Engineer: The target is coenzyme PQQ synthesis protein D from Eubacteriales, possibly a single domain of it.

Target sequence: MKIKEGFILRKIAGEDIVVPIGNNIADFNGVIRLNESAGFLWKTLQEEISKEDLISSLIKEYEIDETLATKDVEGFLSILEEHKAIEGI

Starting nanobody, numbered sequentially: QVQLVESGGGLVQTGGSLRLSCAASGRTDFIILVGWFRQAPGKEREFVSSIENETGEPFYANSVKGRFTISRDNAKNTVYLQMNSLKAEDTAVYYCAALGIIEVEVLDHVARVYWGQGTQVTVSS

Computed backbone of the complex, before any changes:
């Protein structure tokens, strides 16, 4: 799994927002706002990674249990998939 | 609301140049990116170029790099596309597009794309 080409992160009105560029502009609707943990996942997804390794990275970074980390990762991936921002799902 | 009006299209010979303009009117303070798309008959609309409002950073499709230059005149709310070394394959209707981030409720934002009506560019040999 990896973030698709043509999405960049910008600070708008004090918030980190995912912005499409190139062909992704035409089909983009909605907004992807990143809190601190979503920002960590976004940065980690700039390189190819498995879902299991992404969950493990979140557990390690925030010292949370596997059930909570799995829920957070799956929720974030669902948002990325809805906005067509992720590949390899 | 935002309205986009393209101009500068026309007929030109291969190797010639045209300058397209996209004038934005209405509420434009939330526009973060303006760009150009084109659609040839029987083809899907494709990305040509864009410019980011905050940084002025341009982006180009590989097919137009080195031949097309995008620029912005902030005082006129106008984006320009300078098209040089035109080829027959550049023949299309060119559309201006603007990406805005709109607050629809307190702390709730959406992305919206605004489209112009299009301007015809025809490159003949």
């Amino acid at each position: 799994m990896k973030i698709k080409e043509g999405f960049i992160l910008r600070k708008i009105a004090g918030e980190d927002i995912v912005v499409p560029i190139g062909n992704n502009i035409a089909d983009f609707n909605g907004v992807i706002r990143l809190n601190e943990s979503a920002g960590f996942l976004w940065k980690t997804l700039q390189e190819e990674i498995s879902k299991e390794d992404l969950i493990s990275s979140l557990i390690k970074e925030y010292e949370i249990d596997e059930t909570l980390a799995t829920k957070d990762v799956e929720g974030f991936l669902s948002i990325l998939e809805e906005h067509k921002a992720i590949e390899g799902i | 609301q935002v309205q986009l009006v393209e101009s500068g299209g026309g007929l030109v010979q291969t190797g010639g140049s045209l300058r397209l303009s996209c004038a934005a009117s209405g509420r434009t303070d939330f526009i973060i990116l303006v760009g150009w798309f084109r659609q040839a008959p029987g083809k899907e609309r494709e990305f040509v170029s864009s410019i980011e409002n905050e940084t002025g950073e341009p982006f180009y499709a590989n097919s137009v790099k080195g031949r097309f230059t995008i620029s912005r005149d902030n005082a006129k709310n106008t984006v320009y596309l300078q098209m040089n070394s035109l080829k027959a394959e550049d023949t299309a209707v060119y559309y201006c597009a603007a990406l805005g981030i709109i607050e629809v409720e307190v702390l709730d934002h959406v992305a919206r794309v605004y489209w112009g009506q299009g301007t015809q560019v025809t490159v003949s040999s």

Analyst: Every structure and effect here comes from computed predictions, not measurements.

Engineer: Binder Ser50 grazes target Ile25, and binder Asp108 forms a salt bridge with target Arg33. True or false: S50P/D108T changes binding very little.

Analyst: True, as predicted, though the variant has no reliable pose to explain why. The starting design remains the running best.

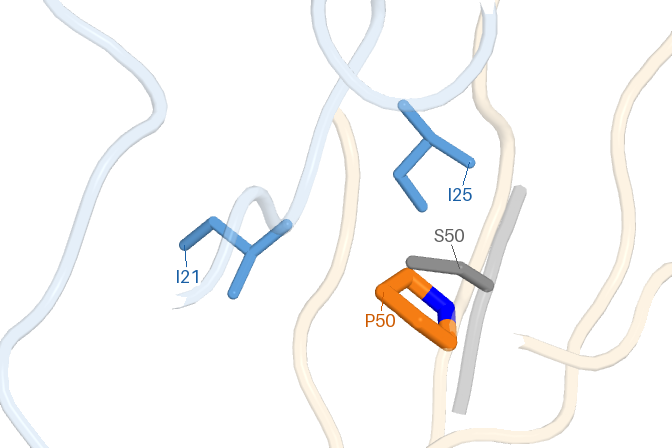
S50P near target Ile21 and Ile25, with the old side chain gray, the new orange and target residues blue. Here and below, any dashes link polar atoms that lie close in one sampled model; some don't hold up in repeat predictions, and the text doesn't count them.

Engineer: Binder Glu54 pairs with target Arg10, and binder Val113 rests against target Ile25. Does binding get worse or better with E54S/V113T?

Analyst: Worse, the prediction says. Losing the salt bridge may contribute, but the pose is uncertain and neither mutation is isolated.

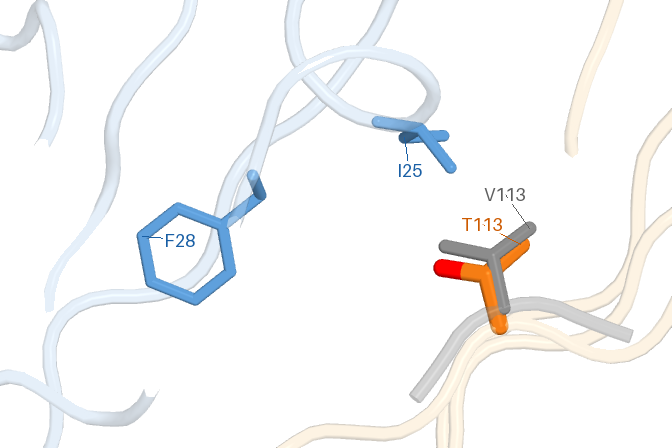
V113T beside target Ile25 and Phe28.

Engineer: Binder Ile32 in CDR1 contacts target Ile12 and Val19, while His109 in CDR3 brushes target Val31 and Arg33. Does I32F/H109L improve or worsen binding?

Analyst: It improves predicted binding and becomes the running best. Phe32 keeps the old contacts and adds target Arg10, while Leu109 settles against target Ile17 and Val31. Both plausibly bury more hydrophobic surface, though their shares can't be separated.

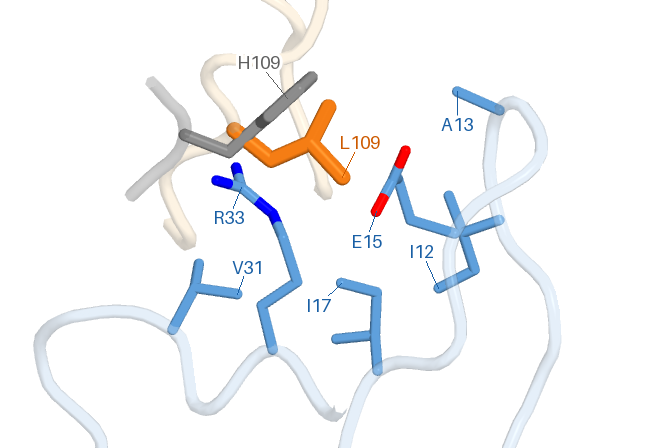
H109L with target Ile12, Ile17, Val31 and Arg33.

Engineer: Binder Glu52 in CDR2 lies along target Arg10 and forms a salt bridge. True or false: compared with the running best, E52D changes binding very little.

Analyst: False; predicted binding deteriorates, and no dependable pose emerges. Aspartate keeps the charge but is one carbon shorter, so reach probably matters.

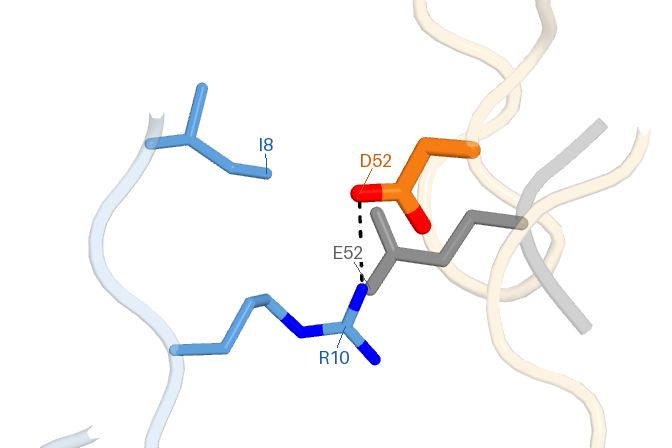
E52D near target Ile8 and Arg10.

Engineer: The backbone of binder Leu107 in CDR3 hydrogen-bonds to target Arg33. Is binding worse or better with L107G?

Analyst: Much better in the model, so it carries forward. Gly107 only grazes Arg33, but elsewhere binder Phe32 reaches target Ile8, Ser50 hydrogen-bonds to target Ile21's backbone, and Phe59 meets target Glu5. A more flexible loop may let the nanobody seat differently.

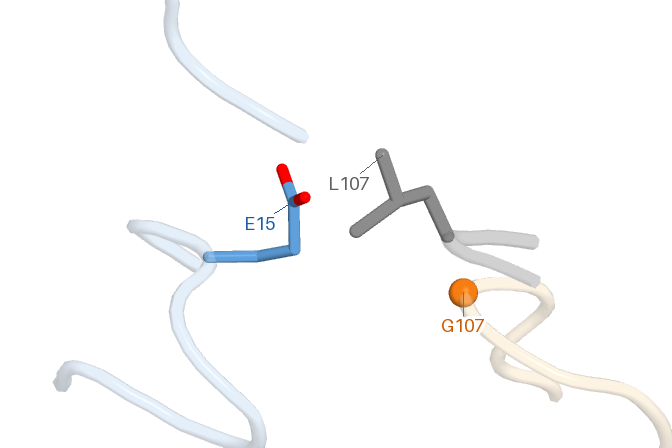
L107G near target Glu15.

Engineer: Binder Asp108 now only skims target Arg33. Does D108R improve or worsen binding?

Analyst: It worsens the prediction. Arg108 finds no stable partner, and the contacts just gained with target Ile8, Ile21 and Glu5 disappear. In this setting, the mutation may disturb how the loop seats.

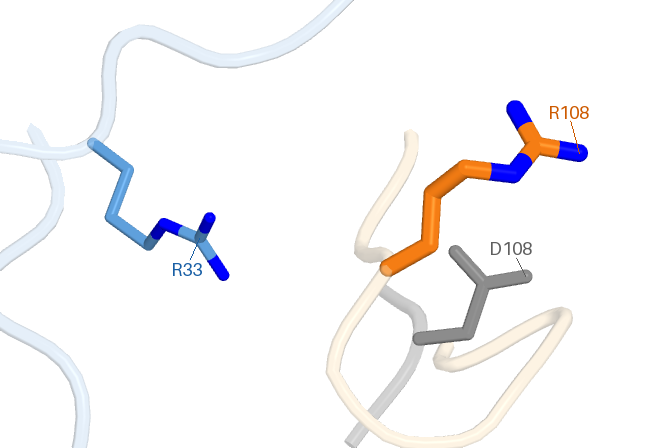
D108R near target Arg33.

Engineer: Binder Phe32 covers target Ile8, Arg10, Ile12 and Val19, and Phe59 covers target Glu5, Gly6, Ile21 and Gly22. Binder Ile101 touches target Ile12, and Val113 grazes target Ile25 and Phe28. True or false: F32Q/F59Y/I101A/V113Y changes binding very little.

Analyst: False; modelled binding deteriorates sharply, with no trustworthy pose. Stripping hydrophobic cover from target Ile12 is one possible cause among several.

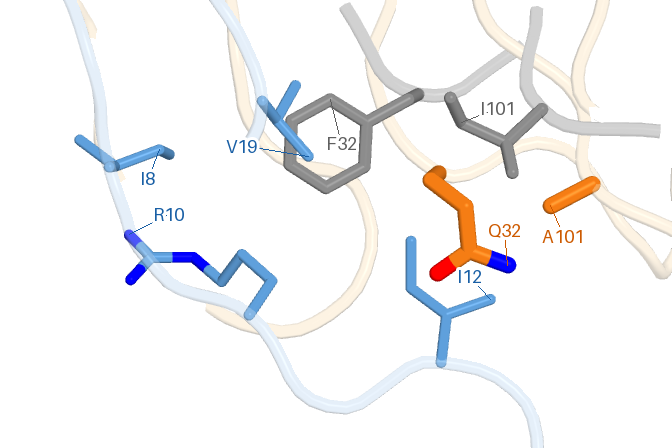
F32Q and I101A with target Ile8, Arg10, Ile12 and Val19.

Engineer: F32N/E52T replaces that same ring and the glutamate paired with target Arg10. Worse or better?

Analyst: Much worse, by prediction. Binder Asn32 merely brushes target Ile12, and Thr52 grazes target Ile8 and Arg10 without a salt bridge. Small, uncharged polar residues probably supply neither the packing nor the charge this patch favors.

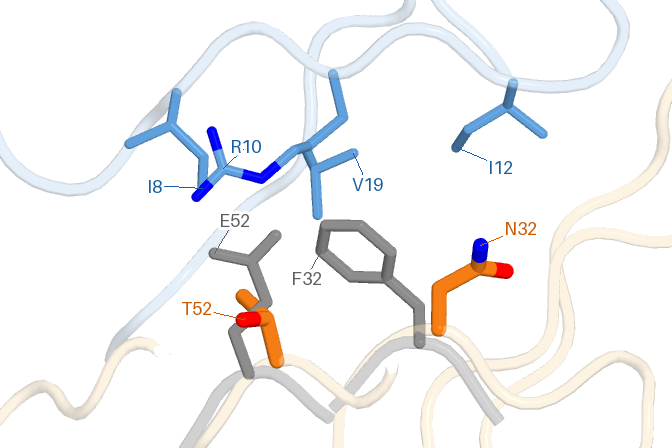
F32N and E52T with target Ile8, Arg10, Ile12 and Val19.

Engineer: Does F32L alone, replacing the ring over target Ile8, Arg10, Ile12 and Val19, improve or worsen binding?

Analyst: It greatly worsens predicted binding. Leu32 retains only Ile12, and binder Leu33 and Phe59 also lose contacts. Hydrophobicity alone seems insufficient: the broad ring apparently spans strand residues that leucine cannot.

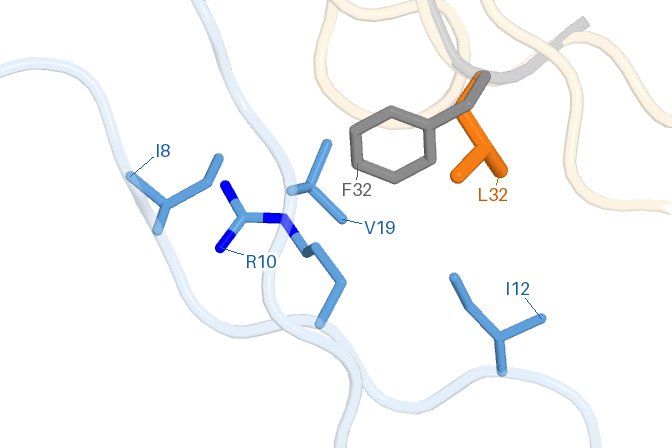
F32L with target Ile8, Arg10, Ile12 and Val19.

Engineer: Binder Glu52 pairs with target Arg10, Phe59 lies over target Ile21 and its surroundings, and Asp108 and Val110 skim target Arg33 and Val31, respectively. True or false: E52T/F59V/D108N/V110L changes binding very little.

Analyst: False; computed binding falls steeply. Thr52 and Val59 hold no lasting contact, while Asn108 and Leu110 stay marginal. The shortened CDR2 side chains are the likeliest cause.

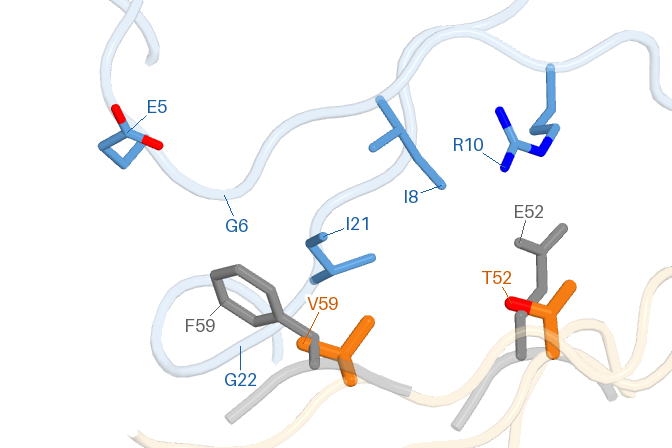
F59V and E52T with target Glu5, Gly6, Arg10 and Ile21.

Engineer: Binder Leu33 sits against target Ile21 and Ile25, and Ser50 bonds to that Ile21's backbone. Is binding worse or better with L33R/S50K/F59M/V110A, which also replaces the Phe59 ring and the peripheral Val110?

Analyst: Far worse, the model suggests, without a credible pose. Long, charged side chains probably suit those isoleucines poorly, though no mutation is isolated.

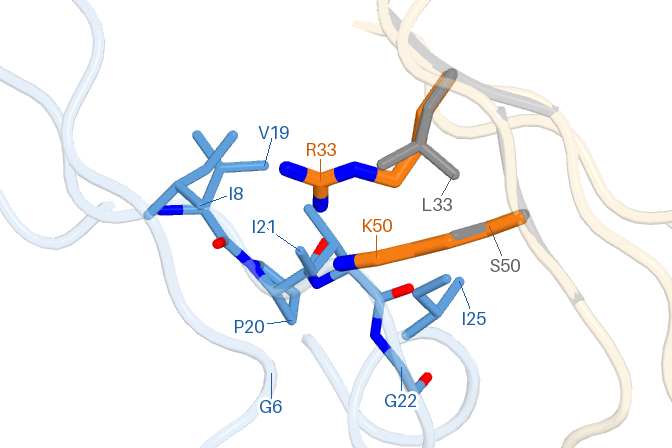
L33R and S50K, overlaid on the earlier pose, near target Ile21 and Ile25.

Engineer: L33I/D108A changes that leucine against target Ile21 and Ile25, plus the aspartate skimming target Arg33. Does it improve or worsen binding?

Analyst: It worsens the prediction considerably. Binder Ile33 makes only glancing contacts, Ala108 still skims Arg33, and the gains that came with L107G vanish. Isoleucine's earlier branching may fit badly, but D108R erased those same gains, so either mutation could be responsible.

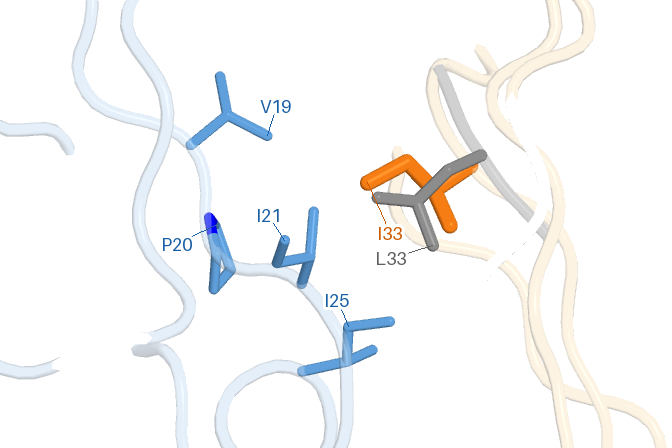
L33I with target Val19, Pro20, Ile21 and Ile25.

Engineer: Binder Phe59 covers target Glu5, Gly6, Ile21 and Gly22, while Val113 grazes target Ile25 and Phe28. True or false: F59W/V113Y changes binding very little.

Analyst: False; predicted binding drops heavily. Trp59 contacts target Ile8 and Ile21, and Tyr113 meets target Ile25 and hydrogen-bonds to Phe28's backbone. However, binder Leu33 loses target Ile25, and framework Phe37 and Trp115 lose target Ala26. The extra bulk may push the binder off that helix.

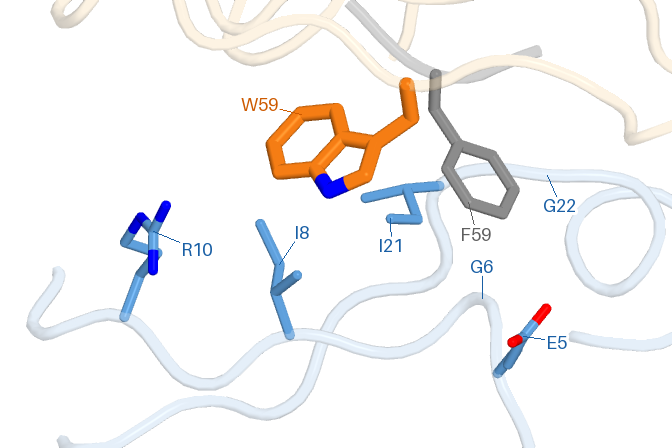
F59W with target Glu5, Gly6, Ile8 and Ile21.

Engineer: Binder Thr55 brushes target Arg10, Ile102 has no regular partner, Asp108 skims target Arg33, and Val113 grazes target Ile25 and Phe28. Is binding worse or better with T55N/I102W/D108R/V113T?

Analyst: Better, by prediction, making this the running best. Thr113 nestles against target Ile25 and hydrogen-bonds to its backbone, and binder Phe37 gains target Asn23, although Ser50 and Phe59 give up some contacts. Asn55 stays marginal, while Trp102 and Arg108 have no consistent contact. Threonine, valine-sized but with a hydroxyl, is a plausible contributor. Still, V113T appeared in a worse variant and D108R hurt alone, so context seems to matter.

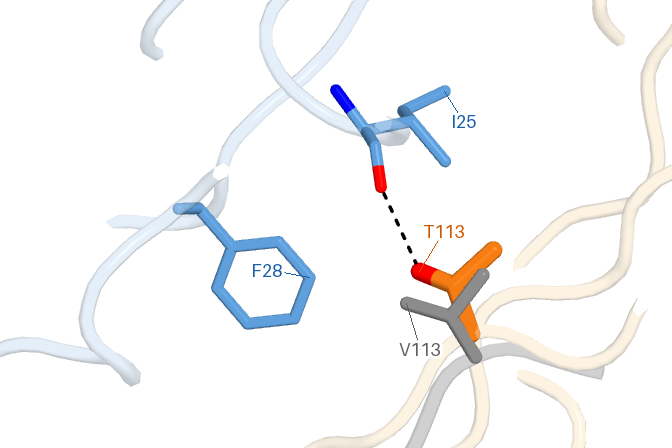
V113T beside target Ile25 and Phe28.

Engineer: Binder Phe59 now contacts target Ile8 and Ile21, Glu103 brushes target Ala13, Ala111 rests on target Phe28, and Thr113 bonds to target Ile25. Does F59D/E103F/A111T/T113W improve or worsen binding?

Analyst: It worsens modelled binding severely and leaves the pose unresolved. Placing a charge against isoleucines and crowding the helix are both plausible causes.

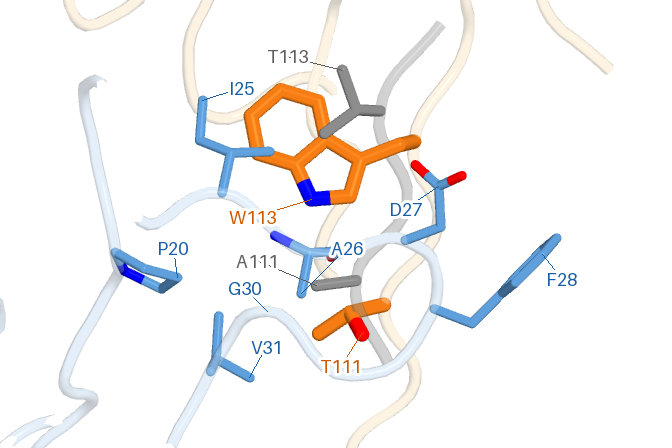
T113W and A111T near target Ile25, Ala26 and Phe28.

Engineer: Binder Glu57 pairs with target Arg10, and Phe59 meets target Ile8 and Ile21. Binder Leu99 contacts target Pro20 and Phe28, and Ile101 contacts target Ile12 and Val19. True or false: E57D/F59W/L99P/I101V changes binding very little.

Analyst: False; expected binding deteriorates greatly, with no convincing pose. Shorter side chains may lose reach, and proline may distort CDR3, but the cause stays open.

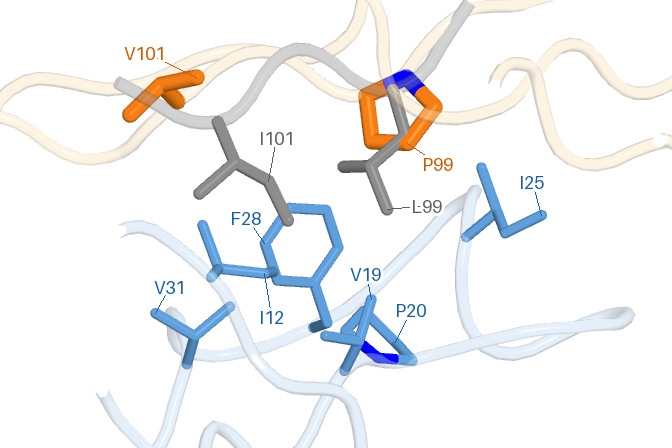
L99P and I101V, overlaid on the earlier pose, near target Ile12, Val19, Pro20 and Phe28.

Engineer: In the running best, binder Gly107 hydrogen-bonds through its backbone to target Arg33. Is binding worse or better with G107N?

Analyst: Most likely neither, according to the prediction, so glycine stays. Asn107 keeps that bond and adds side-chain hydrogen bonding and packing with Arg33. Those extra contacts bring no clear gain.

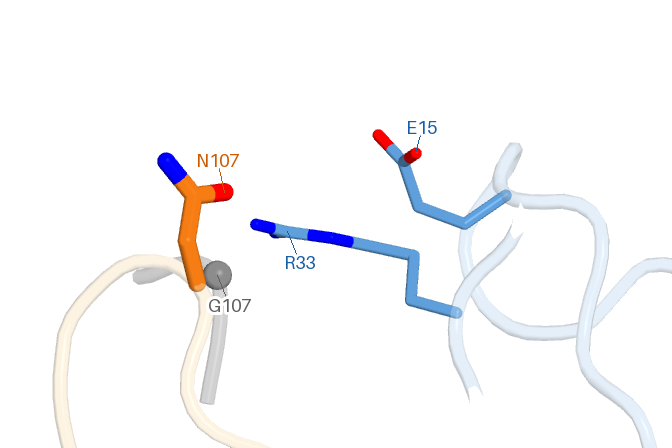
G107N near target Glu15 and Arg33.

Engineer: Which design is best overall?

Analyst: The one combining I32F/H109L, L107G and T55N/I102W/D108R/V113T. Its predicted binding is far better than the start's, with moderate confidence in the interface.

Final sequence: QVQLVESGGGLVQTGGSLRLSCAASGRTDFIFLVGWFRQAPGKEREFVSSIENENGEPFYANSVKGRFTISRDNAKNTVYLQMNSLKAEDTAVYYCAALGIWEVEVGRLVARTYWGQGTQVTVSS

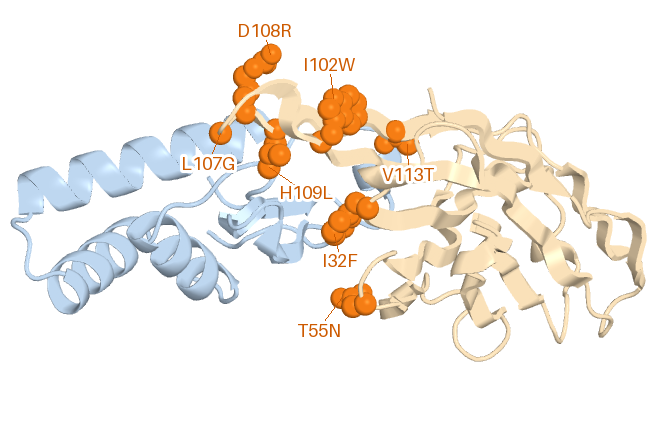
The final complex, with the target pale blue, the binder pale orange and the changed side chains as orange spheres.

Engineer: What does this target want from a binder?

Analyst: The predictions favor hydrophobic cover on the target's strands: an aromatic ring at binder position 32 over Ile8, Arg10, Ile12 and Val19, supported by binder Phe59, Leu99, Ile101 and Leu109. Target Arg10 favors acidic partners with enough reach, here binder Glu52 and Glu57.

Around the target helix and Phe28, the predictions favor retaining binder Leu33 and framework Phe37, Phe47 and Trp115, with small residues such as Ala111 and Thr113. Glycine or asparagine suits binder position 107, near target Arg33.

They argue against shrinking binder Phe32 or Glu52. Less certainly, since these mutations came in groups, they disfavor replacing binder Phe59, putting charges against the target's isoleucines, or adding bulk at binder position 113.